# Side-chain swaps in an antibody Fv against a Streptococcus phage protein

The target was a phage protein from Streptococcus, or possibly one domain of it.

Target sequence: MRFADRVDLVAVTKERYDPDLGEYVGKDEQSLRVPAYVMDMSLDRQKLVYGEFKKDTKTVFLKRKPSFVFSKILYKGKPYKVTAEKQSDTVFYLEGDDSLG

Starting Fv (heavy chain H: and light chain L:, each numbered sequentially; target residues carry no prefix): VH: DVQLQESGPSLVKPSQTLSLTCSVTGDTDDDDFWSWIRKFPGNRLEYMGFVYGKDFTMYNPSLKSRISITRDTSKNQYYLDLNSVTTEDTATYYCANLDDDYWGQGTLVTVSA VL: DIVLTQSPATLSVTPGNSVSLSCRASQSVDSALHWYQQKSHESPRLLIKYASERVSGIPSRFSGSGSGTDFTLSINSVETEDFGMYFCQQENEFPLTFGGGTKLEIK

Here is the predicted structure of the unmutated complex.
């Protein structure tokens, strides 16, 4: 295994309510590109983590604990949701974000 | 600079458990993949499995019911246990970190009655 | 499992001549194909990673090419220290697999 993959750890900053518009504004994204090893999630692991088989799931291994809190990961330009259940601070389970098609 | 060295018995009887230790020396601050690889007579290489970090493991499906890889971070060692060996498990066993291309020197284990 | 087929099994060469070693995968491994050298009584040594990336410290006479299923290791002007076994290895899917090897020997 080699940490030759690159992933973007993405944090979404808080929105602020704009009373003039009657809506929330100011949403911002910060990202950090880090070395990683990315593999497809095995069927056994998918069943353990999700209780079902899912399309386009990944396991991501990092070399170091990330320095900031993030909510999604970009891999090869595709967004992935980070599953709340993980085995360590450096291993993450990913599911493709269907909301982006 | 990182160095790996295998240790353990060179002769194991059929049906017993083959147990090897990999001792890792040098500065290793990061989480990493710690692998076991074996080379059979006739130059066939087989990837056996890894432990990542403290206790995340994956094993070659051909060995799943017989293999266990564990790690003791306080001793900077990781281990191979291969249960119920046969003469077909006779091979040179390597511990390795493939990311930085660190290999132990290899240890020949013969399974013989 | 992905099967890697190396050819030829043995390649005899006079030092100073150039050679090419073939590795063919049973399915696409994209560029996740690595080349190792193993001399007698030594551990494997990584030469080329990701089909074409020469590892630091590896002589420039070694080069790799290919993607998908067909890969080549080229050694330009073979030297006496180059004789030994050469293995390809894929990292596209688990378990990692190795080719059967090519023995490079003196003619």
């Amino acid at each position: 295994m080699r940490f030759a993959d690159r992933v973007d750890l993405v944090a979404v900053t808080k929105e602020r309510y704009d009373p003039d518009l009657g809506e929330y504004v100011g949403k911002d994204e910060q990202s950090l590109r880090v070395p990683a090893y990315v593999m497809d999630m095995s069927l056994d692991r998918q069943k353990l983590v999700y209780g079902e088989f899912k399309k386009d799931t990944k396991t991501v291994f990092l070399k170091r604990k990330p320095s900031f809190v993030f909510s999604k990961i970009l891999y090869k330009g595709k967004p992935y949701k980070v599953t709340a259940e993980k085995q360590s601070d450096t291993v993450f389970y990913l599911e493709g974000d269907d909301s982006l098609g | 600079d990182v160095q790996l060295q295998e240790s353990g018995p060179s002769l194991v009887k059929p049906s017993q458990t083959l147990s090897l230790t990999c001792s890792v020396t040098g500065d290793t601050d990061d989480d990493d993949f710690w692998s076991w690889i074996r080379k059979f007579p006739g130059n066939r290489l087989e990837y056996m499995g890894f432990v990542y970090g403290k206790d995340f493991t994956m094993y070659n499906p051909s060995l799943k019911s017989r293999i266990s890889i564990t790690r003791d971070t306080s001793k900077n060692q990781y281990y191979l246990d291969l249960n119920s060996v046969t003469t077909e498990d006779t091979a040179t066993y390597y511990c390795a970190n493939l990311d930085d291309d660190y290999w132990g020197q290899g240890t020949l284990v013969t399974v013989s009655a | 499992d992905i099967v890697l087929t190396q050819s030829p099994a043995t390649l005899s060469v006079t030092p100073g001549n150039s050679v090419s070693l073939s590795c063919r995968a049973s399915q696409s491994v994209d560029s996740a194909l690595h080349w190792y050298q193993q001399k007698s009584h030594e551990s494997p040594r990584l030469l080329i990673k990701y089909a074409s990336e020469r590892v630091s410290g590896i002589p420039s006479r070694f080069s790799g090419s290919g993607s998908g299923t067909d890969f080549t290791l080229s050694i330009n002007s073979v030297e006496t220290e180059d004789f030994g076994m050469y293995f390809c290895q894929q990292e596209n899917e688990f378990p990692l697999t190795f080719g059967g090897g090519t023995k490079l020997e003196i003619k």

All structures and outcomes were computed rather than measured, with each effect drawn from a comparison of predicted interfaces.

## 1. L:His34Tyr

In CDR-L1, L:His34 lay against the target's Arg2 and hydrogen-bonded to it. Variant L:His34Tyr behaved as an improved binder in the prediction and became the current lead.

The tyrosine still touched Arg2, without the hydrogen bond. L:Gln89 now bonded to Arg2, H:Leu98 leaned against it, and H:Asp100 formed a salt bridge with Lys63, while some contacts with Met1 and Arg2 lapsed. A less polar neighbour may have suited Arg2, whose charge other residues already served.

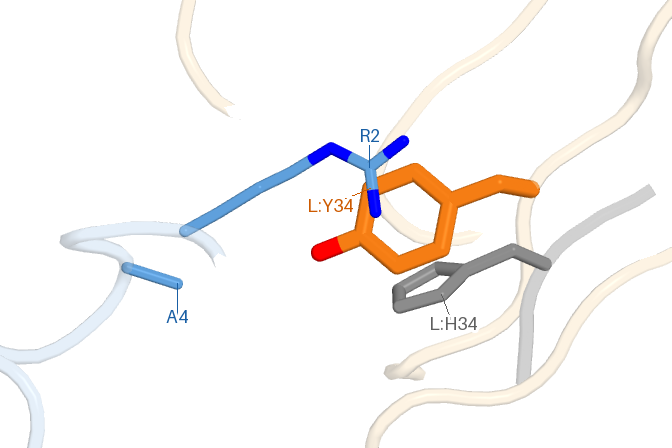
L:His34Tyr near Arg2 and Ala4, with the old side chain gray, the new one orange and target residues blue. These views use one predicted model apiece and draw its polar contacts as dashes; the discussion ignores those that don't recur across predictions.

## 2. H:Phe33Asn

H:Phe33, in CDR-H1, nestled among Met1, Phe3, Tyr37 and Phe61. The swap rendered the binder far less potent in predicted binding, and the lead stood.

No reliable binding arrangement emerged. A small polar amide probably could not replace a ring in this hydrophobic cluster.

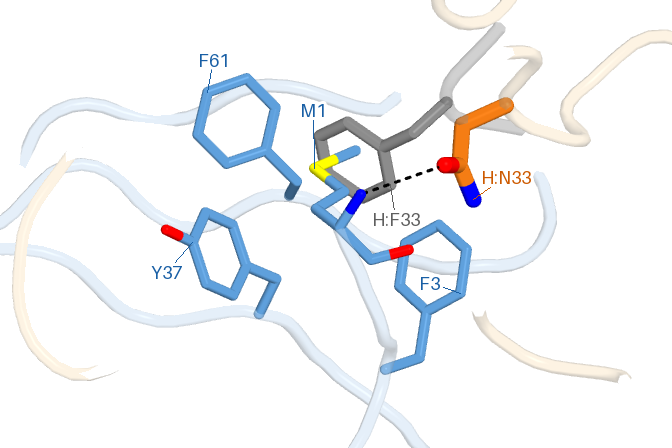
H:Phe33Asn with Met1, Phe3, Tyr37 and Phe61.

## 3. H:Phe50Trp

In CDR-H2, H:Phe50 touched only Met1. Put simply, H:Phe50Trp was predicted to make the binder stick more tightly, and it was carried forward.

The larger indole reached Phe61 as well as Met1. This extra aromatic contact apparently outweighed the loss of H:Asp30's contacts with Lys63 and Arg64, including a salt bridge.

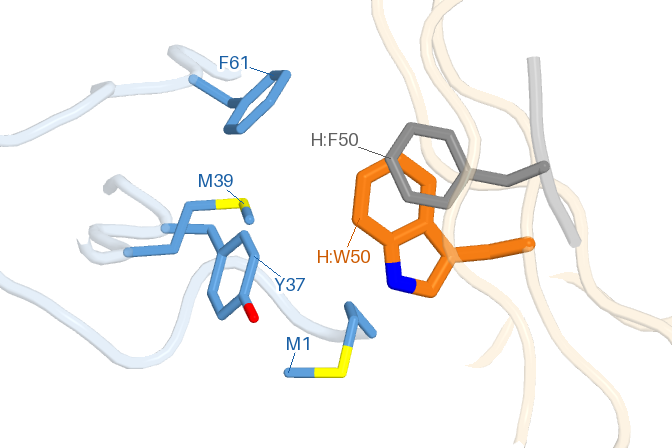
H:Phe50Trp with Met1, Tyr37, Met39 and Phe61.

## 4. L:Glu91Arg

L:Glu91, in CDR-L3, touched Met1 and held Arg2 through a salt bridge and a hydrogen bond to its backbone. Relative to the current lead, the swap gave a far poorer predicted binder and was dropped.

The complex could not be modelled with confidence. Reversing the charge likely replaced attraction to Arg2 with repulsion.

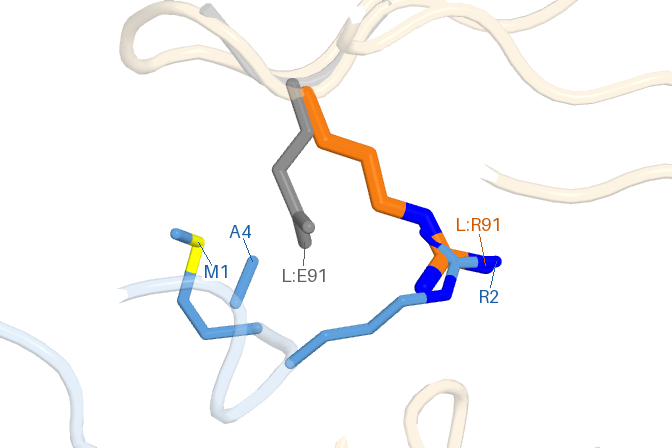
L:Glu91Arg, overlaid on the earlier design's pose, with Met1, Arg2 and Ala4.

## 5. H:Asp100Ser

H:Asp100, in CDR-H3, formed a salt bridge with Lys63. When the variant was compared with the current lead, its predicted binding was judged about equivalent, and the lead was unchanged.

Serine only grazed Lys63. The bridge seemed dispensable, perhaps because neighbouring H:Asp99 also paired with that lysine.

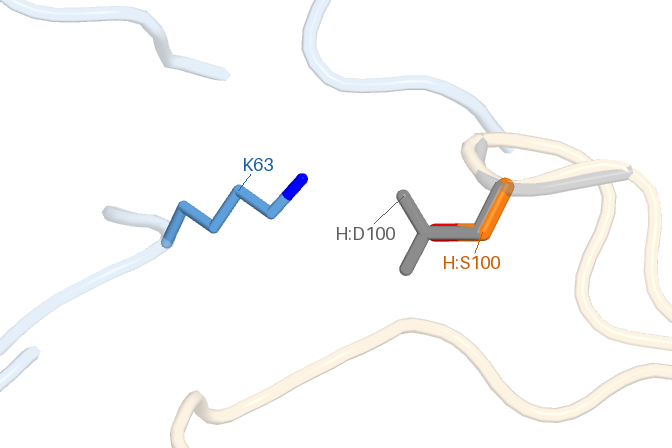
H:Asp100Ser beside Lys63.

## 6. H:Tyr52Asn

H:Tyr52, in CDR-H2, rested against Phe3, Phe61 and Val91 and hydrogen-bonded to Thr90 and the Leu62 backbone. Variant H:Tyr52Asn behaved as a severely compromised binder in the model and was set aside.

Its placement on the target was uncertain. Asparagine can form hydrogen bonds, but presumably lacked the reach and nonpolar surface of tyrosine.

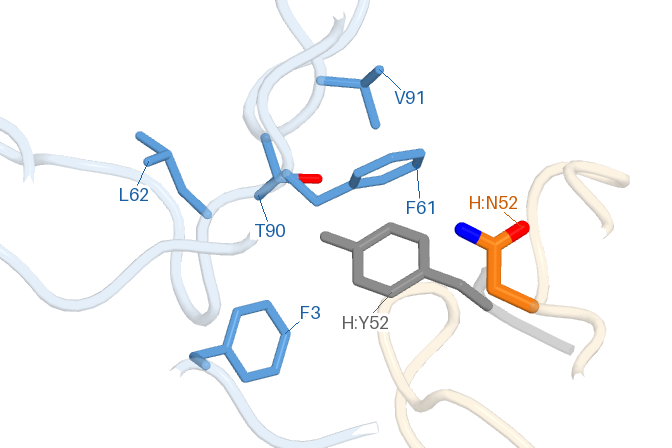
H:Tyr52Asn with Phe3, Phe61, Leu62, Thr90 and Val91.

## 7. L:Leu96Tyr

In CDR-L3, L:Leu96 sat against Met1. L:Leu96Tyr rendered the binder less potent in the prediction, so leucine stayed.

Tyrosine still met Met1, but H:Tyr47 lost its hydrogen bond to the Met1 backbone and L:Glu91 lost touch with that residue. The bulkier ring may have crowded the target's N-terminus.

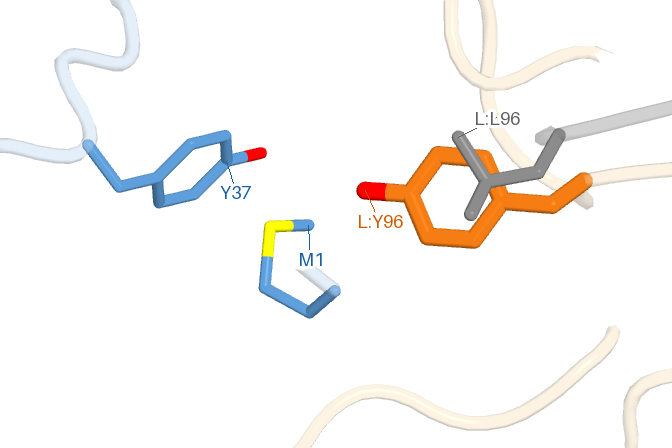
L:Leu96Tyr near Met1 and Tyr37.

## 8. H:Tyr52Val

This step returned to H:Tyr52, with its ring against Phe3, Phe61 and Val91 and its bonds to Leu62 and Thr90. The valine variant was expected to stick far less tightly and was not kept.

No convincing complex was found. Hydrophobicity alone seemed insufficient, since valine is short and has no hydroxyl.

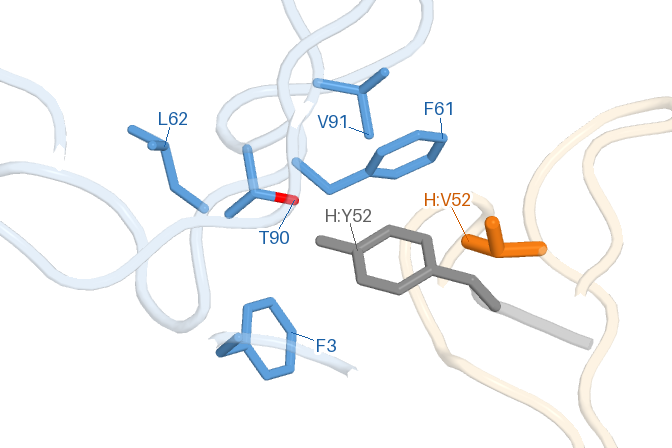
H:Tyr52Val with Phe3, Phe61, Leu62, Thr90 and Val91.

## 9. L:Tyr34Ile

L:Tyr34, from step 1, lay alongside Arg2. Relative to the current lead, isoleucine gave a roughly equivalent predicted binder, and tyrosine was retained.

Isoleucine also touched Arg2. The hydrogen bonds from L:Gln89 and L:Glu91 to Arg2 disappeared, as did L:Glu91's contact with Met1, while H:Asp30 regained its salt bridge with Arg64. Position 34 appeared to need nonpolar bulk more than a ring.

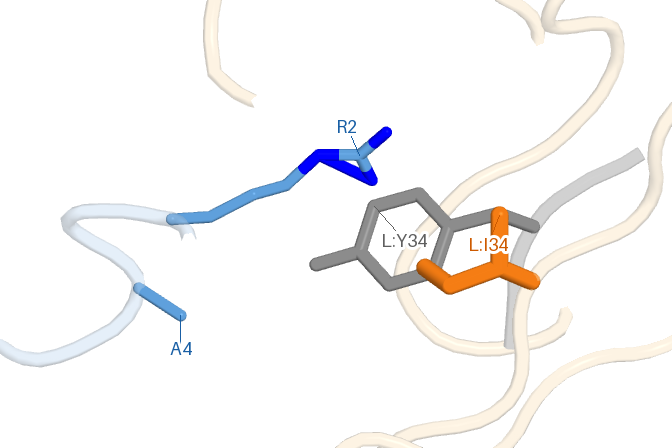
L:Tyr34Ile near Arg2 and Ala4.

## 10. H:Tyr52Trp

Here tryptophan replaced H:Tyr52, which touched Phe3, Phe61 and Val91 and bonded to Leu62 and Thr90. Against the current lead, the variant's computed binding was judged worse, and it was discarded.

The indole kept Phe61 and Val91 but lost Phe3 and the hydrogen bonds. H:Trp50 shifted from Phe61 to Met39, H:Asp31 left Thr90, and H:Phe56 gained Tyr93. An aromatic ring seemed to preserve part of the fit, but not tyrosine's polar anchoring.

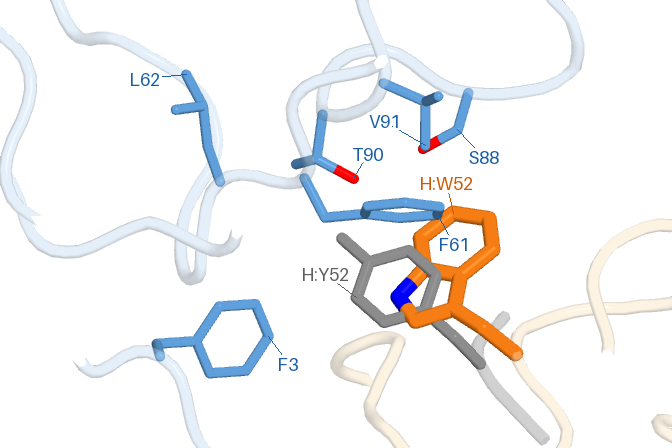
H:Tyr52Trp with Phe3, Phe61, Leu62, Ser88, Thr90 and Val91.

## 11. H:Asp31Glu

In CDR-H1, H:Asp31 touched Thr90 and hydrogen-bonded to it. Variant H:Asp31Glu behaved as a stronger binder in the prediction and took over as the current lead.

Glutamate stayed against Thr90 but traded that bond for a backbone-to-backbone one with Lys63. H:Asp30 recovered its contacts with Lys63 and Arg64, salt bridge included. The extra methylene may have let the loop settle closer to this basic stretch.

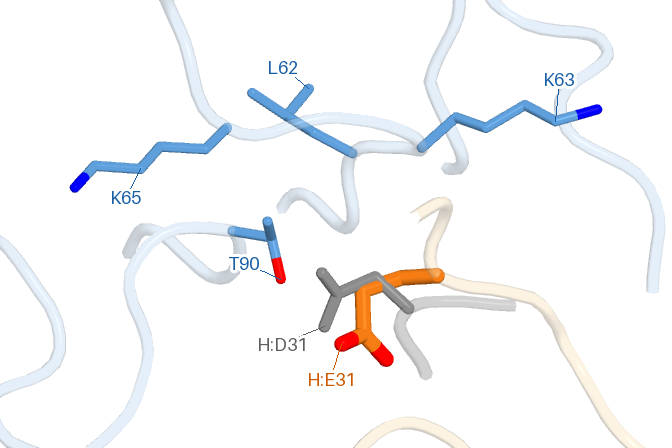
H:Asp31Glu with Leu62, Lys63, Lys65 and Thr90.

## 12. L:Leu96Val

L:Leu96 still contacted Met1. Valine rendered the binder neither more nor less potent in the model, and the lead stood.

The shorter side chain hardly reached Met1. Together with step 7, this suggested that avoiding bulk mattered more here than the contact itself.

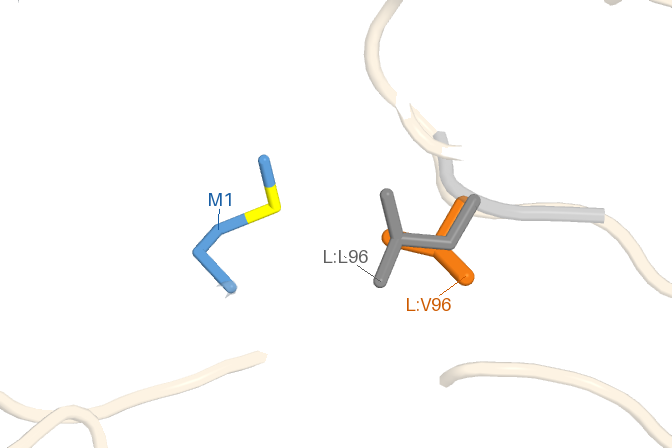
L:Leu96Val beside Met1.

## 13. L:Glu91Tyr

L:Glu91 lay against Met1 and Arg2, with a salt bridge and a hydrogen bond to the latter. L:Glu91Tyr was predicted to make the binder stick much less tightly and was not adopted.

Tyrosine touched only Ala4, and H:Phe56 lost contact with Glu85. Since a neutral ring, like arginine, carried a heavy cost, losing the carboxylate was the likely shared cause.

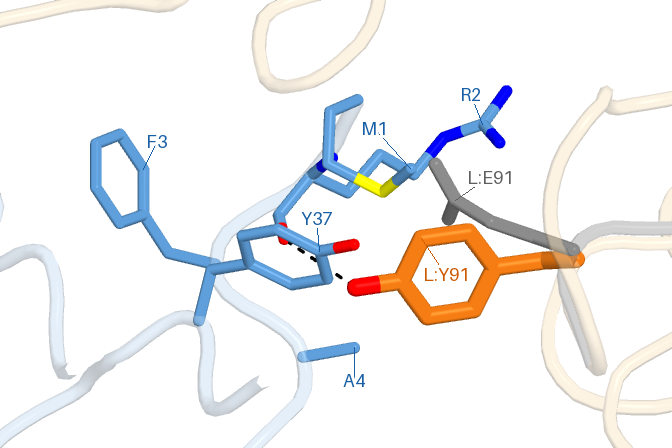
L:Glu91Tyr with Met1, Arg2, Phe3, Ala4 and Tyr37.

## 14. H:Tyr52Lys

In the current lead, H:Tyr52 touched Phe3, Phe61 and Val91 and bonded to Thr90 and to the Leu62 and Thr90 backbones. Relative to that design, lysine made a far poorer predicted binder, so tyrosine remained.

The model offered no dependable pose. Lysine had length but no ring, and its charge probably suited this largely nonpolar site badly.

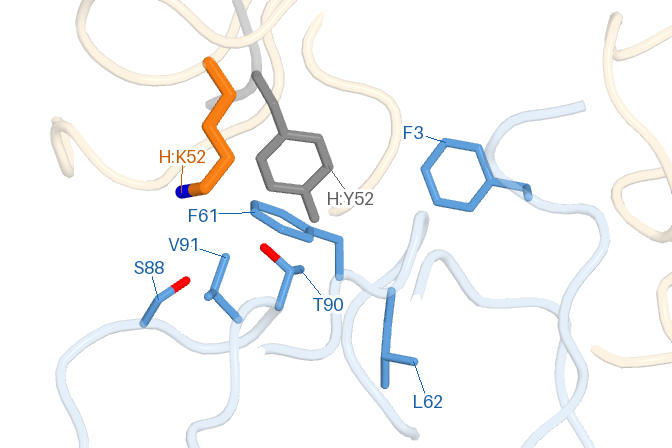
H:Tyr52Lys with Phe3, Phe61, Leu62, Ser88, Thr90 and Val91.

## 15. H:Trp50Phe

H:Trp50, by now touching only Phe61, was returned to phenylalanine. Compared with the current lead, the variant's predicted binding was judged worse, and tryptophan was kept.

The smaller ring touched Met1 instead of Phe61. L:Phe94 also gained Met1, while H:Phe56 lost Glu85. As in step 3, reaching Phe61 appeared to be tryptophan's advantage.

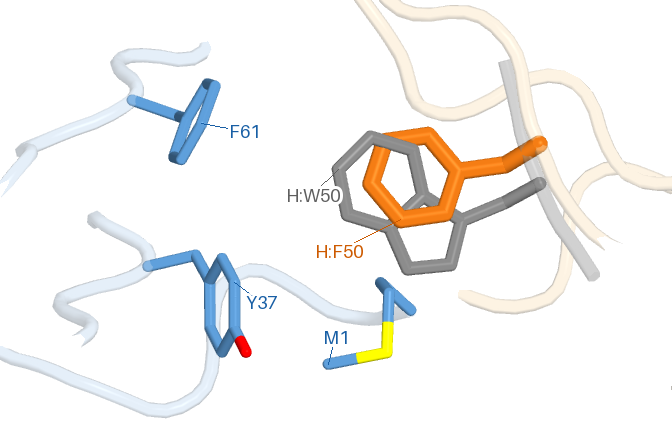
H:Trp50Phe with Met1, Tyr37 and Phe61.

## The final design and what the target wants

The best design carried L:His34Tyr, H:Phe50Trp and H:Asp31Glu. It was predicted to bind far better than the start, with a confidently modelled interface.

Final sequence: VH: DVQLQESGPSLVKPSQTLSLTCSVTGDTDDEDFWSWIRKFPGNRLEYMGWVYGKDFTMYNPSLKSRISITRDTSKNQYYLDLNSVTTEDTATYYCANLDDDYWGQGTLVTVSA VL: DIVLTQSPATLSVTPGNSVSLSCRASQSVDSALYWYQQKSHESPRLLIKYASERVSGIPSRFSGSGSGTDFTLSINSVETEDFGMYFCQQENEFPLTFGGGTKLEIK

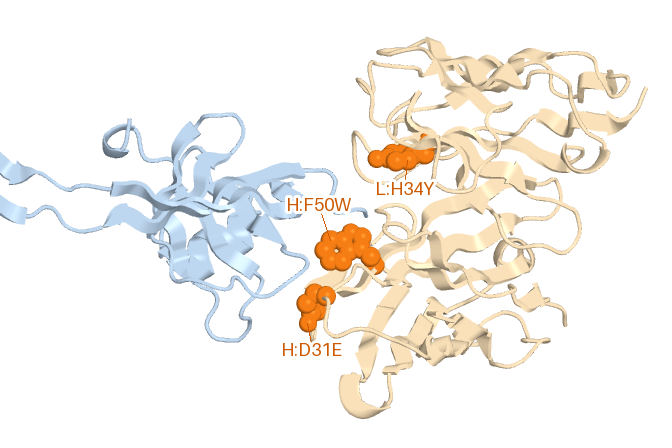
The final complex, with the target pale blue, the binder pale orange and side chains that differ from the start as orange spheres.

The predictions favored aromatic cover for the hydrophobic patch around Phe3 and Phe61: phenylalanine at H:33, tryptophan at H:50, and tyrosine at H:52, where it also bonded to Leu62 and Thr90. At Arg2 they favored the negative charge of L:Glu91, with tyrosine or isoleucine alongside at L:34. Near Lys63 and Thr90, glutamate was preferred to aspartate at H:31, while the charge at H:100 was optional.

They disfavored asparagine at H:33, every replacement tried at H:52, and loss of the acid at L:91. Beside Met1, L:96 was best kept modest and aliphatic, with leucine or valine rather than a bulky ring.